# Side-chain replacements in a nanobody against a CTLA-2-beta-like protein

Target, protein CTLA-2-beta-like: MASASPSPDPSLDAEWQEWKRKYEKTYSQDEEGHRRMVWEENKKKIEEHNAEYEQGMASFCMGLNEFSDLPE

Starting nanobody (VHH): EVQLQASGGGFVQPGGSLRLSCAASGSGFSEYMIGWFRQAPGKEREFVSAISRSGSGGSYYADSVKGRFTISRDNSKNTVYLQMNSLRAEDTATYYCAPVRLYYYEGEPQYWGQGTQVTVSS

Folding the sequences together gives this model.
Amino acid sequence: MASASPSPDPSLDAEWQEWKRKYEKTYSQDEEGHRRMVWEENKKKIEEHNAEYEQGMASFCMGLNEFSDLPE
Amino acid sequence: EVQLQASGGGFVQPGGSLRLSCAASGSGFSEYMIGWFRQAPGKEREFVSAISRSGSGGSYYADSVKGRFTISRDNSKNTVYLQMNSLRAEDTATYYCAPVRLYYYEGEPQYWGQGTQVTVSS
């Protein structure tokens, strides 16, 4: 069945908890799922960009910051 | 590139209100999430509020200002507003507006521009 968004990747659970702890994030139960998916999307963009950087196709590395869970 | 100028600061008594404006020049304003940040003397700059590109996608607030401050935007005027109500002495700071980046770029510094001073005192 089609889904509007993918399920969270469980292999990222530990990193998600550490990121939340680092930036002191607290969410209601209803909000956390959406913020986790935005965070995962941004993490994937970062990984794709950094792969380009490793191949010499991009000039800068990227990383997560305190705003990486914000829906645009 | 977009250039942002904060204005609207002033002196106000505790409990009072001010509205700050963040006016853009250049192109692409509607493509940026915009945020307000503030810095009081002797303190680090801190996040105050941010608004999604459309304004209807969401608004975000630091805990210290929730319920008292409201961010809004008018993309037809290339302007973001911060309505500050129930002001307190601890809101005294220089206020800055800037694009909010959702990822960190190594080696690329954040430019803050000029801010606008808000002073809350009896």

Residues are numbered sequentially along each chain, without an antibody numbering scheme. All structures and binding outcomes are in silico predictions, and none was measured.

The site combined helical target residues, including N42, K45 and I46, with a loop region running from F60 to the last residue, E72. In the starting design, the binder's CDR3 lay along this loop, making backbone hydrogen bonds to target C61, G63, N65 and S68. Binder F37, F47, V100 and L102 gathered around target F67, while binder M33 and Y60 met the end of the target chain. Each mutant was made from the best design so far and compared with it.

## 1. R53H/Y104L

Computed binding fell sharply with R53H/Y104L, and the starting design was kept. In CDR2, R53 had only grazed target E72. In CDR3, Y104 had rested against target G63 and L64, with a backbone hydrogen bond to G63. The mutant could not be placed reliably on the target, so the loss could not be traced to either replacement.

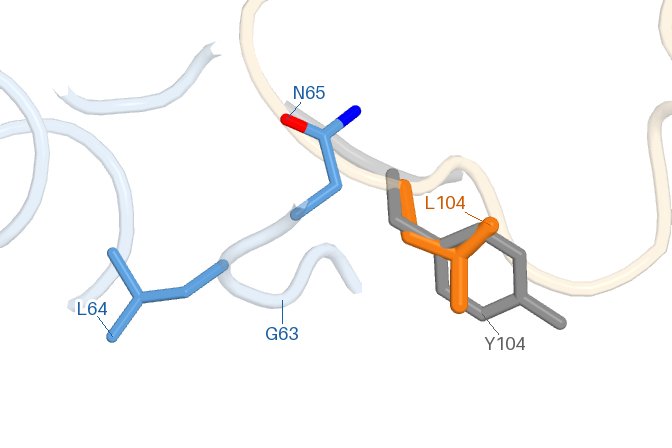
Y104L beside target G63, L64 and N65, with the old side chain gray, the new one orange and target residues blue. Only one of the repeated predictions is pictured each time, with dashes for its possible hydrogen bonds; the text follows the consensus of the predictions, so the two can differ.

## 2. G57S/L102V

G57S/L102V was a much better predicted binder and became the best design so far. In CDR3, V102 kept the leucine's contacts with target F67 and E72 and its backbone bond to S68, and added N42 and L70. In CDR2, S57 only brushed target E72. Binder Y103 gained a backbone bond to target N65, while binder Y60 lost its contact with R35 and its bond to P71. The compact valine may have seated the loop better, although the serine's contribution was not isolated.

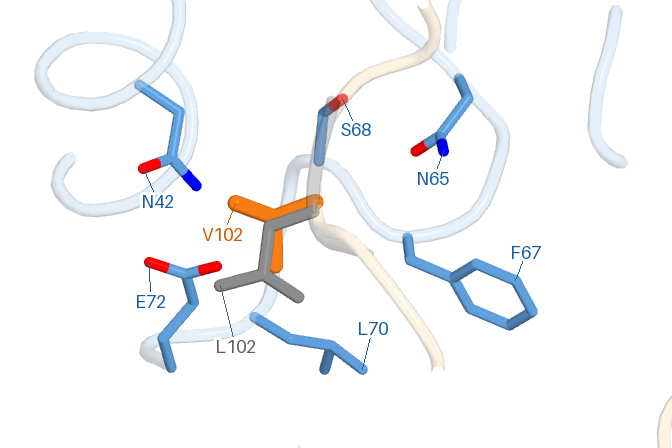
L102V among target N42, F67, S68, L70 and E72.

## 3. R53E/Y105F

The calculation disfavored R53E/Y105F. R53 now lay against target E72, and glutamate all but lost that contact, plausibly because the acidic side chains repelled each other. In CDR3, F105 preserved the tyrosine's packing against target F60 and M62, though a cost from removing the hydroxyl could not be excluded.

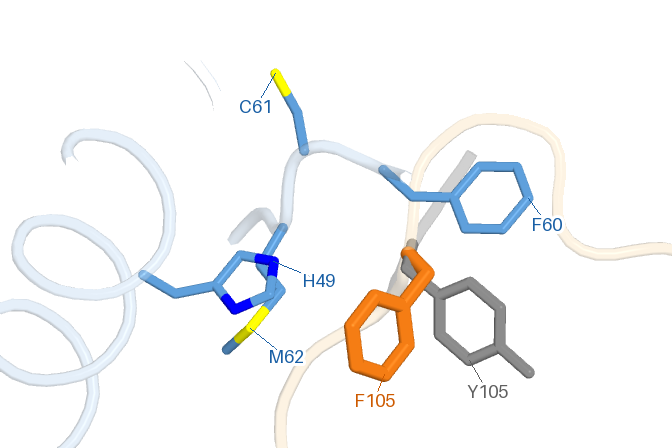
Y105F near target H49, F60, C61 and M62.

## 4. E106Y/P109E

E106Y/P109E, both in CDR3, was predicted to weaken binding. Y106 retained the backbone bond to target C61 and added packing against it, while neither residue at position 109 engaged the target consistently. These contacts did not explain the decline.

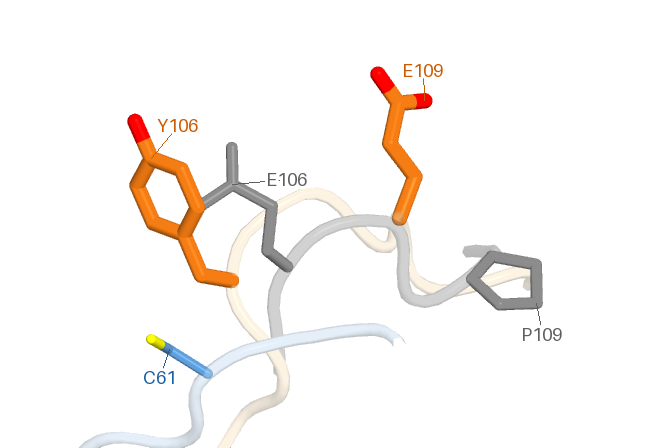
E106Y and P109E, with target C61.

## 5. V102G/Y103G

With V102G/Y103G, computed binding went down steeply and no dependable bound structure emerged. V102 had been surrounded by target N42, F67, L70 and E72, and Y103 had covered target I46 and M62. Adjacent glycines removed both side chains and probably made CDR3 more flexible as well.

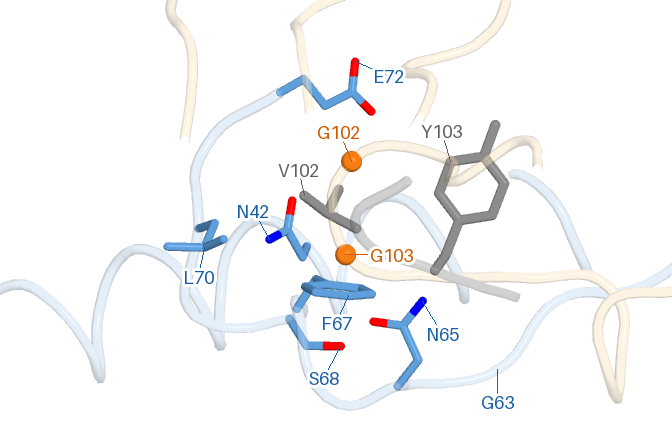
V102G and Y103G near target N42, N65, F67, L70 and E72.

## 6. M33I/Y104I

M33I/Y104I was a far poorer predicted binder. In CDR1, the replacement traded a hydrophobic contact with target L70 for one with the charged E72, a less natural partner for isoleucine. I104 kept the backbone bond to target G63 and the contact with N65, but lost the packing on G63 and L64. Either change could have contributed.

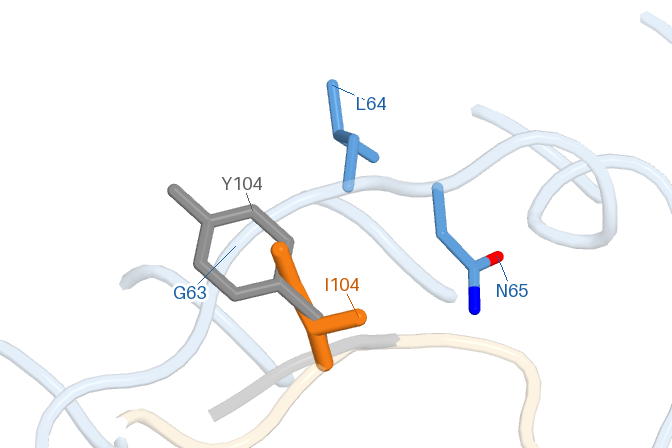
Y104I beside target G63, L64 and N65.

## 7. R53Y/Y103P

R53Y/Y103P was strongly disfavored by the calculation, and its placement on the target was uncertain. Y103 had packed against target I46 and M62 and made a backbone bond to N65. Proline has less reach and no amide hydrogen, and may have distorted the loop. The mutant also removed the positive charge beside target E72.

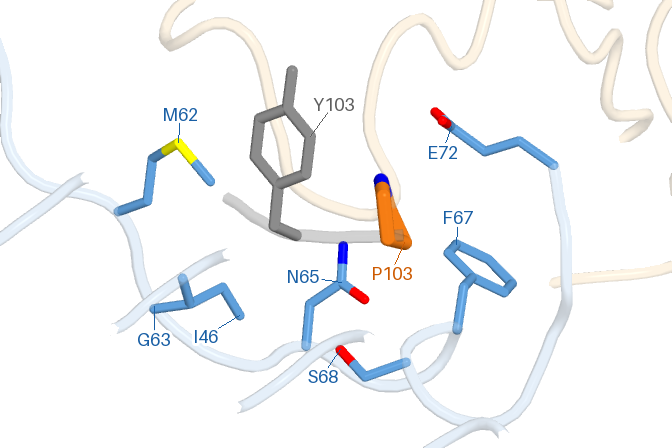
Y103P laid onto the earlier design's pose, near target I46, M62, G63 and N65.

## 8. Y104I/E106G

Computed binding went down with Y104I/E106G. The backbone bonds to target G63 and C61 both survived, and binder Y60 regained contact with target R35. I104 touched target L64 and N65 but no longer packed on G63. That loss, or extra flexibility from glycine, may have been responsible.

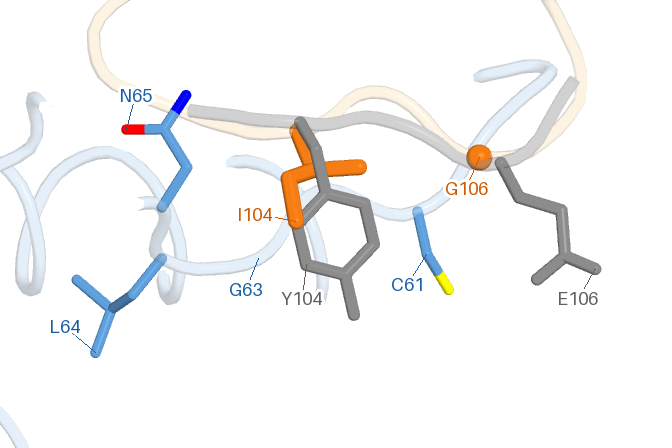
Y104I and E106G along target C61, G63, L64 and N65.

## 9. Y103R/Y104L

Y103R/Y104L was predicted to strengthen binding and was carried forward as the best design so far. R103 preserved the packing against target I46 and M62. It gave up the backbone bond to N65 but formed a hydrogen bond to N42 and a salt bridge with E72, despite lying against the like-charged K45. Arginine's long aliphatic stem and charged tip appeared to suit this mixed surface.

L104 kept its bond and packing with target G63 but left L64 and N65. Binder R53 and Y60 gained bonds to the backbone of target E72 and P71, respectively, and E106 packed on C61, while V102 lost N42 and L70. The gain belonged to the pair, and it showed that leucine at 104 was not in itself prohibitive.

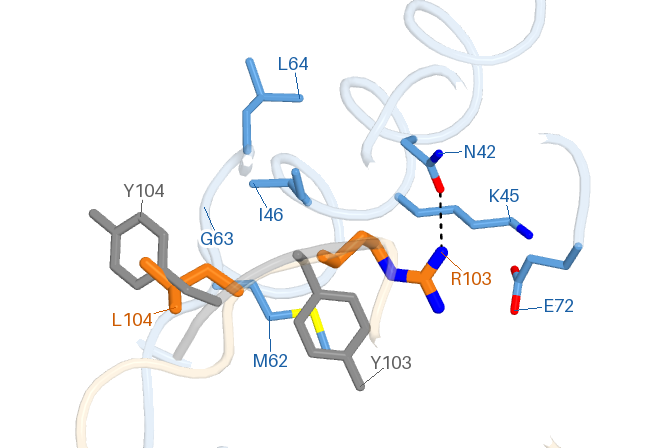
Y103R and Y104L among target N42, K45, I46, M62, G63 and E72.

## 10. V102G/R103Y

V102G/R103Y was a poorer predicted binder. G102 kept the backbone bond to target S68 but had no side chain to meet F67 and E72. Y103 packed against target K45, I46 and M62 and restored the bond to N65, yet lost the N42 hydrogen bond and the E72 salt bridge. A new contact between binder L104 and target N65 did not make up the difference.

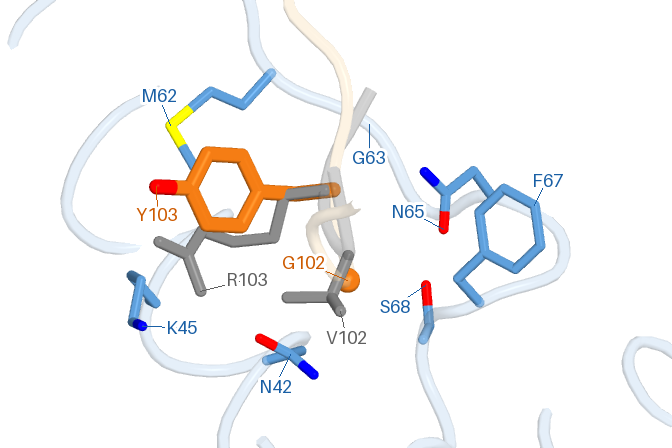
R103Y and V102G near target N42, K45, M62, N65 and F67.

## 11. R53W/L104E

The calculation disfavored R53W/L104E. E104 engaged target G63 just as leucine had, but W53 lost the backbone bond to target E72 and scarcely reached it. Binder Y60 also let go of target P71, although M33 picked it up and V102 regained N42 and L70. This suggested a disturbed hold on the target's tail, though the new charge at 104 could also have mattered.

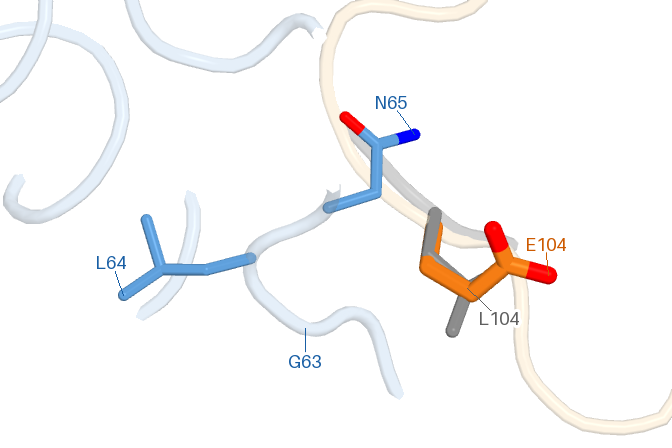
L104E beside target G63, L64 and N65.

## 12. S52K/Y105S

S52K/Y105S was predicted to weaken binding greatly. Serine at 105 was too small to replace the ring that had covered target F60 and M62, probably leaving that hydrophobic patch exposed. In CDR2, K52 packed against target P71, which serine had only skimmed, while neighboring R53 lost its backbone bond to target E72.

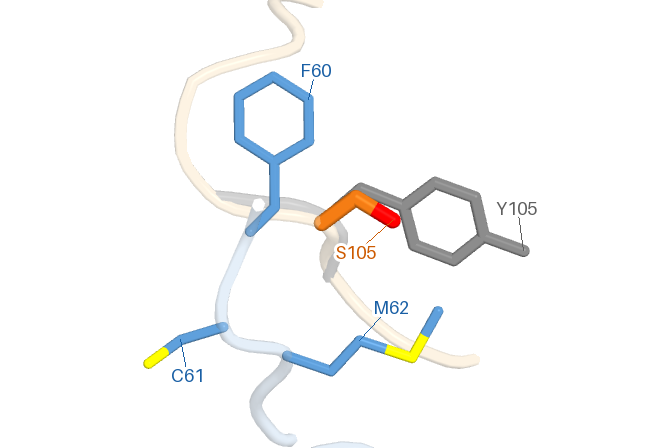
Y105S near target F60, C61 and M62.

## 13. S52A/E106G

Computed binding dropped markedly with S52A/E106G. Like serine, A52 hardly met the target. G106 lost both the bond and the packing with target C61, and binder R103 and L104 stopped packing on M62 and G63, respectively. New links, including a salt bridge from binder K66 to target E31, suggested a shifted pose. Glycine had kept the C61 bond in mutant 8, so its effect seemed to depend on the surrounding sequence.

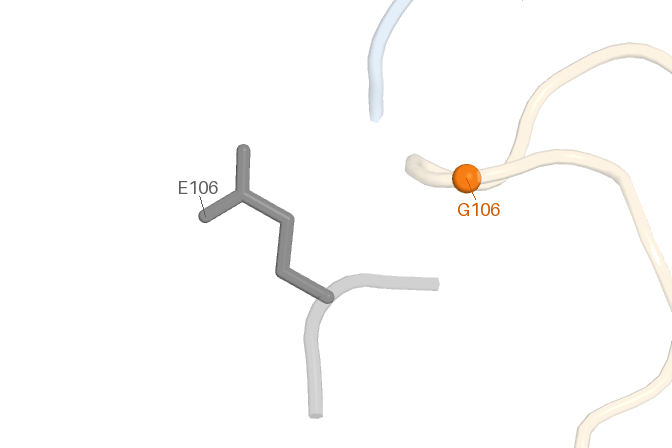
E106G with the old binder laid onto the new pose and no target residue close enough to be drawn.

## 14. S52N/V102Y

S52N/V102Y was a much poorer predicted binder, with no reliable bound arrangement. Tyrosine may have been too bulky for the space valine occupied beside target F67 and E72. Asparagine also enlarged a side chain near target P71 and E72, so the cause remained uncertain.

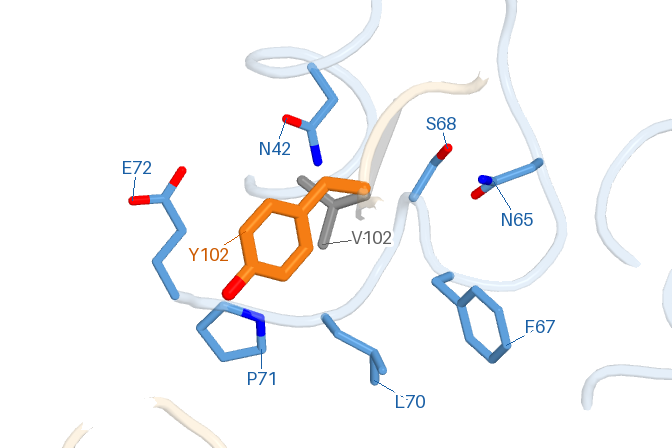
V102Y among target N42, F67, S68, L70 and E72.

## 15. R103Y/Y105V

R103Y/Y105V lowered computed binding. Y103 again held target I46 and M62 without the arginine's polar links to N42 and E72. V105 reached target F60 but not M62, consistent with a patch better covered by a ring. Binder R53 and Y60 also lost their bonds to the target's tail.

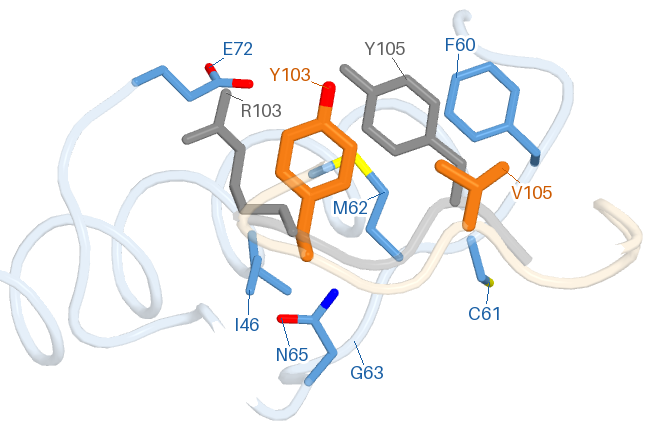
R103Y and Y105V near target I46, F60, M62 and E72.

## 16. V102Y/R103L

The calculation strongly disfavored V102Y/R103L and could not settle on a bound structure. Leucine could not reproduce the arginine's hydrogen bond to target N42 or its salt bridge with E72. As in mutant 14, tyrosine at 102 accompanied an uncertain pose, which added to the suspicion of crowding there.

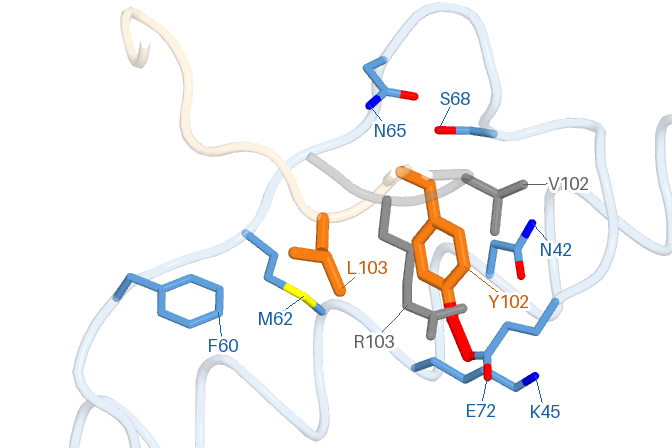
R103L and V102Y near target N42, K45, M62, S68 and E72.

## 17. V102L/L104Y

V102L/L104Y, which restored two starting residues, was predicted to weaken binding substantially. L102 still met target F67, S68 and E72, and Y104 still met G63, but binder R103 between them lost its salt bridge with E72. Larger neighbors may have displaced the arginine, although the otherwise similar contacts did little to explain so large a decline.

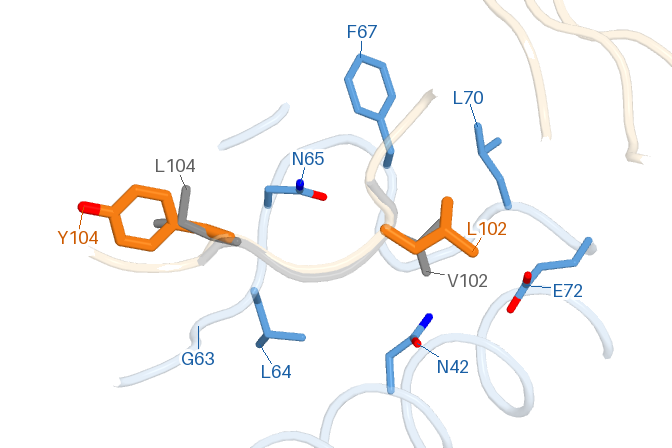
V102L and L104Y near target N42, G63, F67 and E72.

## 18. S57K/R103G

Computed binding went far down with S57K/R103G. G103 made only glancing contacts, losing the packing on target I46 and M62 and the polar links to N42 and E72. Binder R53 and Y60 lost their bonds to the tail, and L104 its packing on G63. K57 found no stable partner, but serine there had contributed little contact, making the missing arginine the likelier cause.

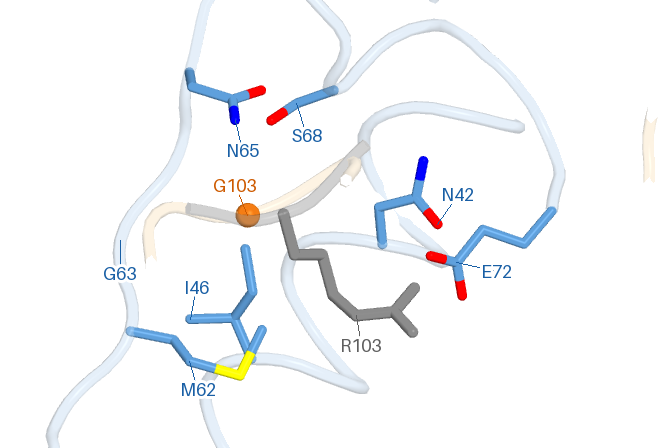
R103G near target N42, I46, M62 and E72.

## 19. R103Y/L104V

R103Y/L104V was a far poorer predicted binder. Y103 again lacked the links to target N42 and E72, and binder R53 and Y60 lost their bonds to the tail. V104 retained the leucine's contacts with target G63. Its branching close to the backbone may have been unfavorable, as with isoleucine earlier, but this was not tested alone.

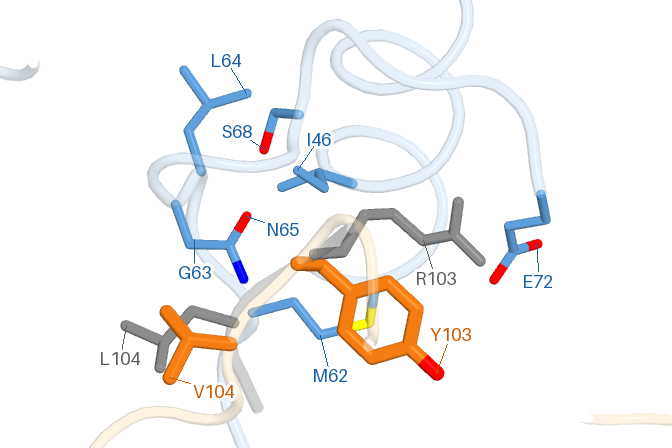
R103Y and L104V near target I46, M62, G63 and E72.

## What the predictions favor

The best design overall was mutant 9, which carried G57S/L102V/Y103R/Y104L relative to the start. It was a much better predicted binder than the starting nanobody, and its interface was modelled with confidence.

Final sequence: EVQLQASGGGFVQPGGSLRLSCAASGSGFSEYMIGWFRQAPGKEREFVSAISRSGSSGSYYADSVKGRFTISRDNSKNTVYLQMNSLRAEDTATYYCAPVRVRLYEGEPQYWGQGTQVTVSS

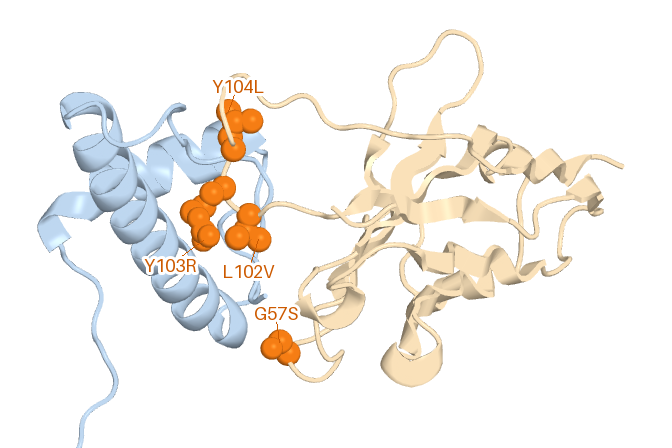
The final complex, with the target pale blue, the binder pale orange and side chains that differ from the start as orange spheres.

Because replacements came in pairs, the preferences at individual positions are inferences. The predictions favored a CDR3 that followed the target loop, with backbone bonds from binder positions 101, 102, 104 and 106 to target N65, S68, G63 and C61. Target F67 was enclosed by hydrophobic side chains at binder positions 37, 47, 100 and 102, with compact valine preferred at 102. Position 103 favored arginine, which spanned target I46 and M62 and reached N42 and E72. Leucine accompanied it best at 104, and tyrosine at 105 covered target F60 and M62. Binder M33, R53 and Y60 held the tail from target L70 to E72.

The predictions argued against glycine at 102, 103 or 106, proline at 103, tyrosine at 102, isoleucine or valine at 104, and small side chains at 105. They also favored keeping S52 and R53, since every mutant that replaced either was a poorer predicted binder.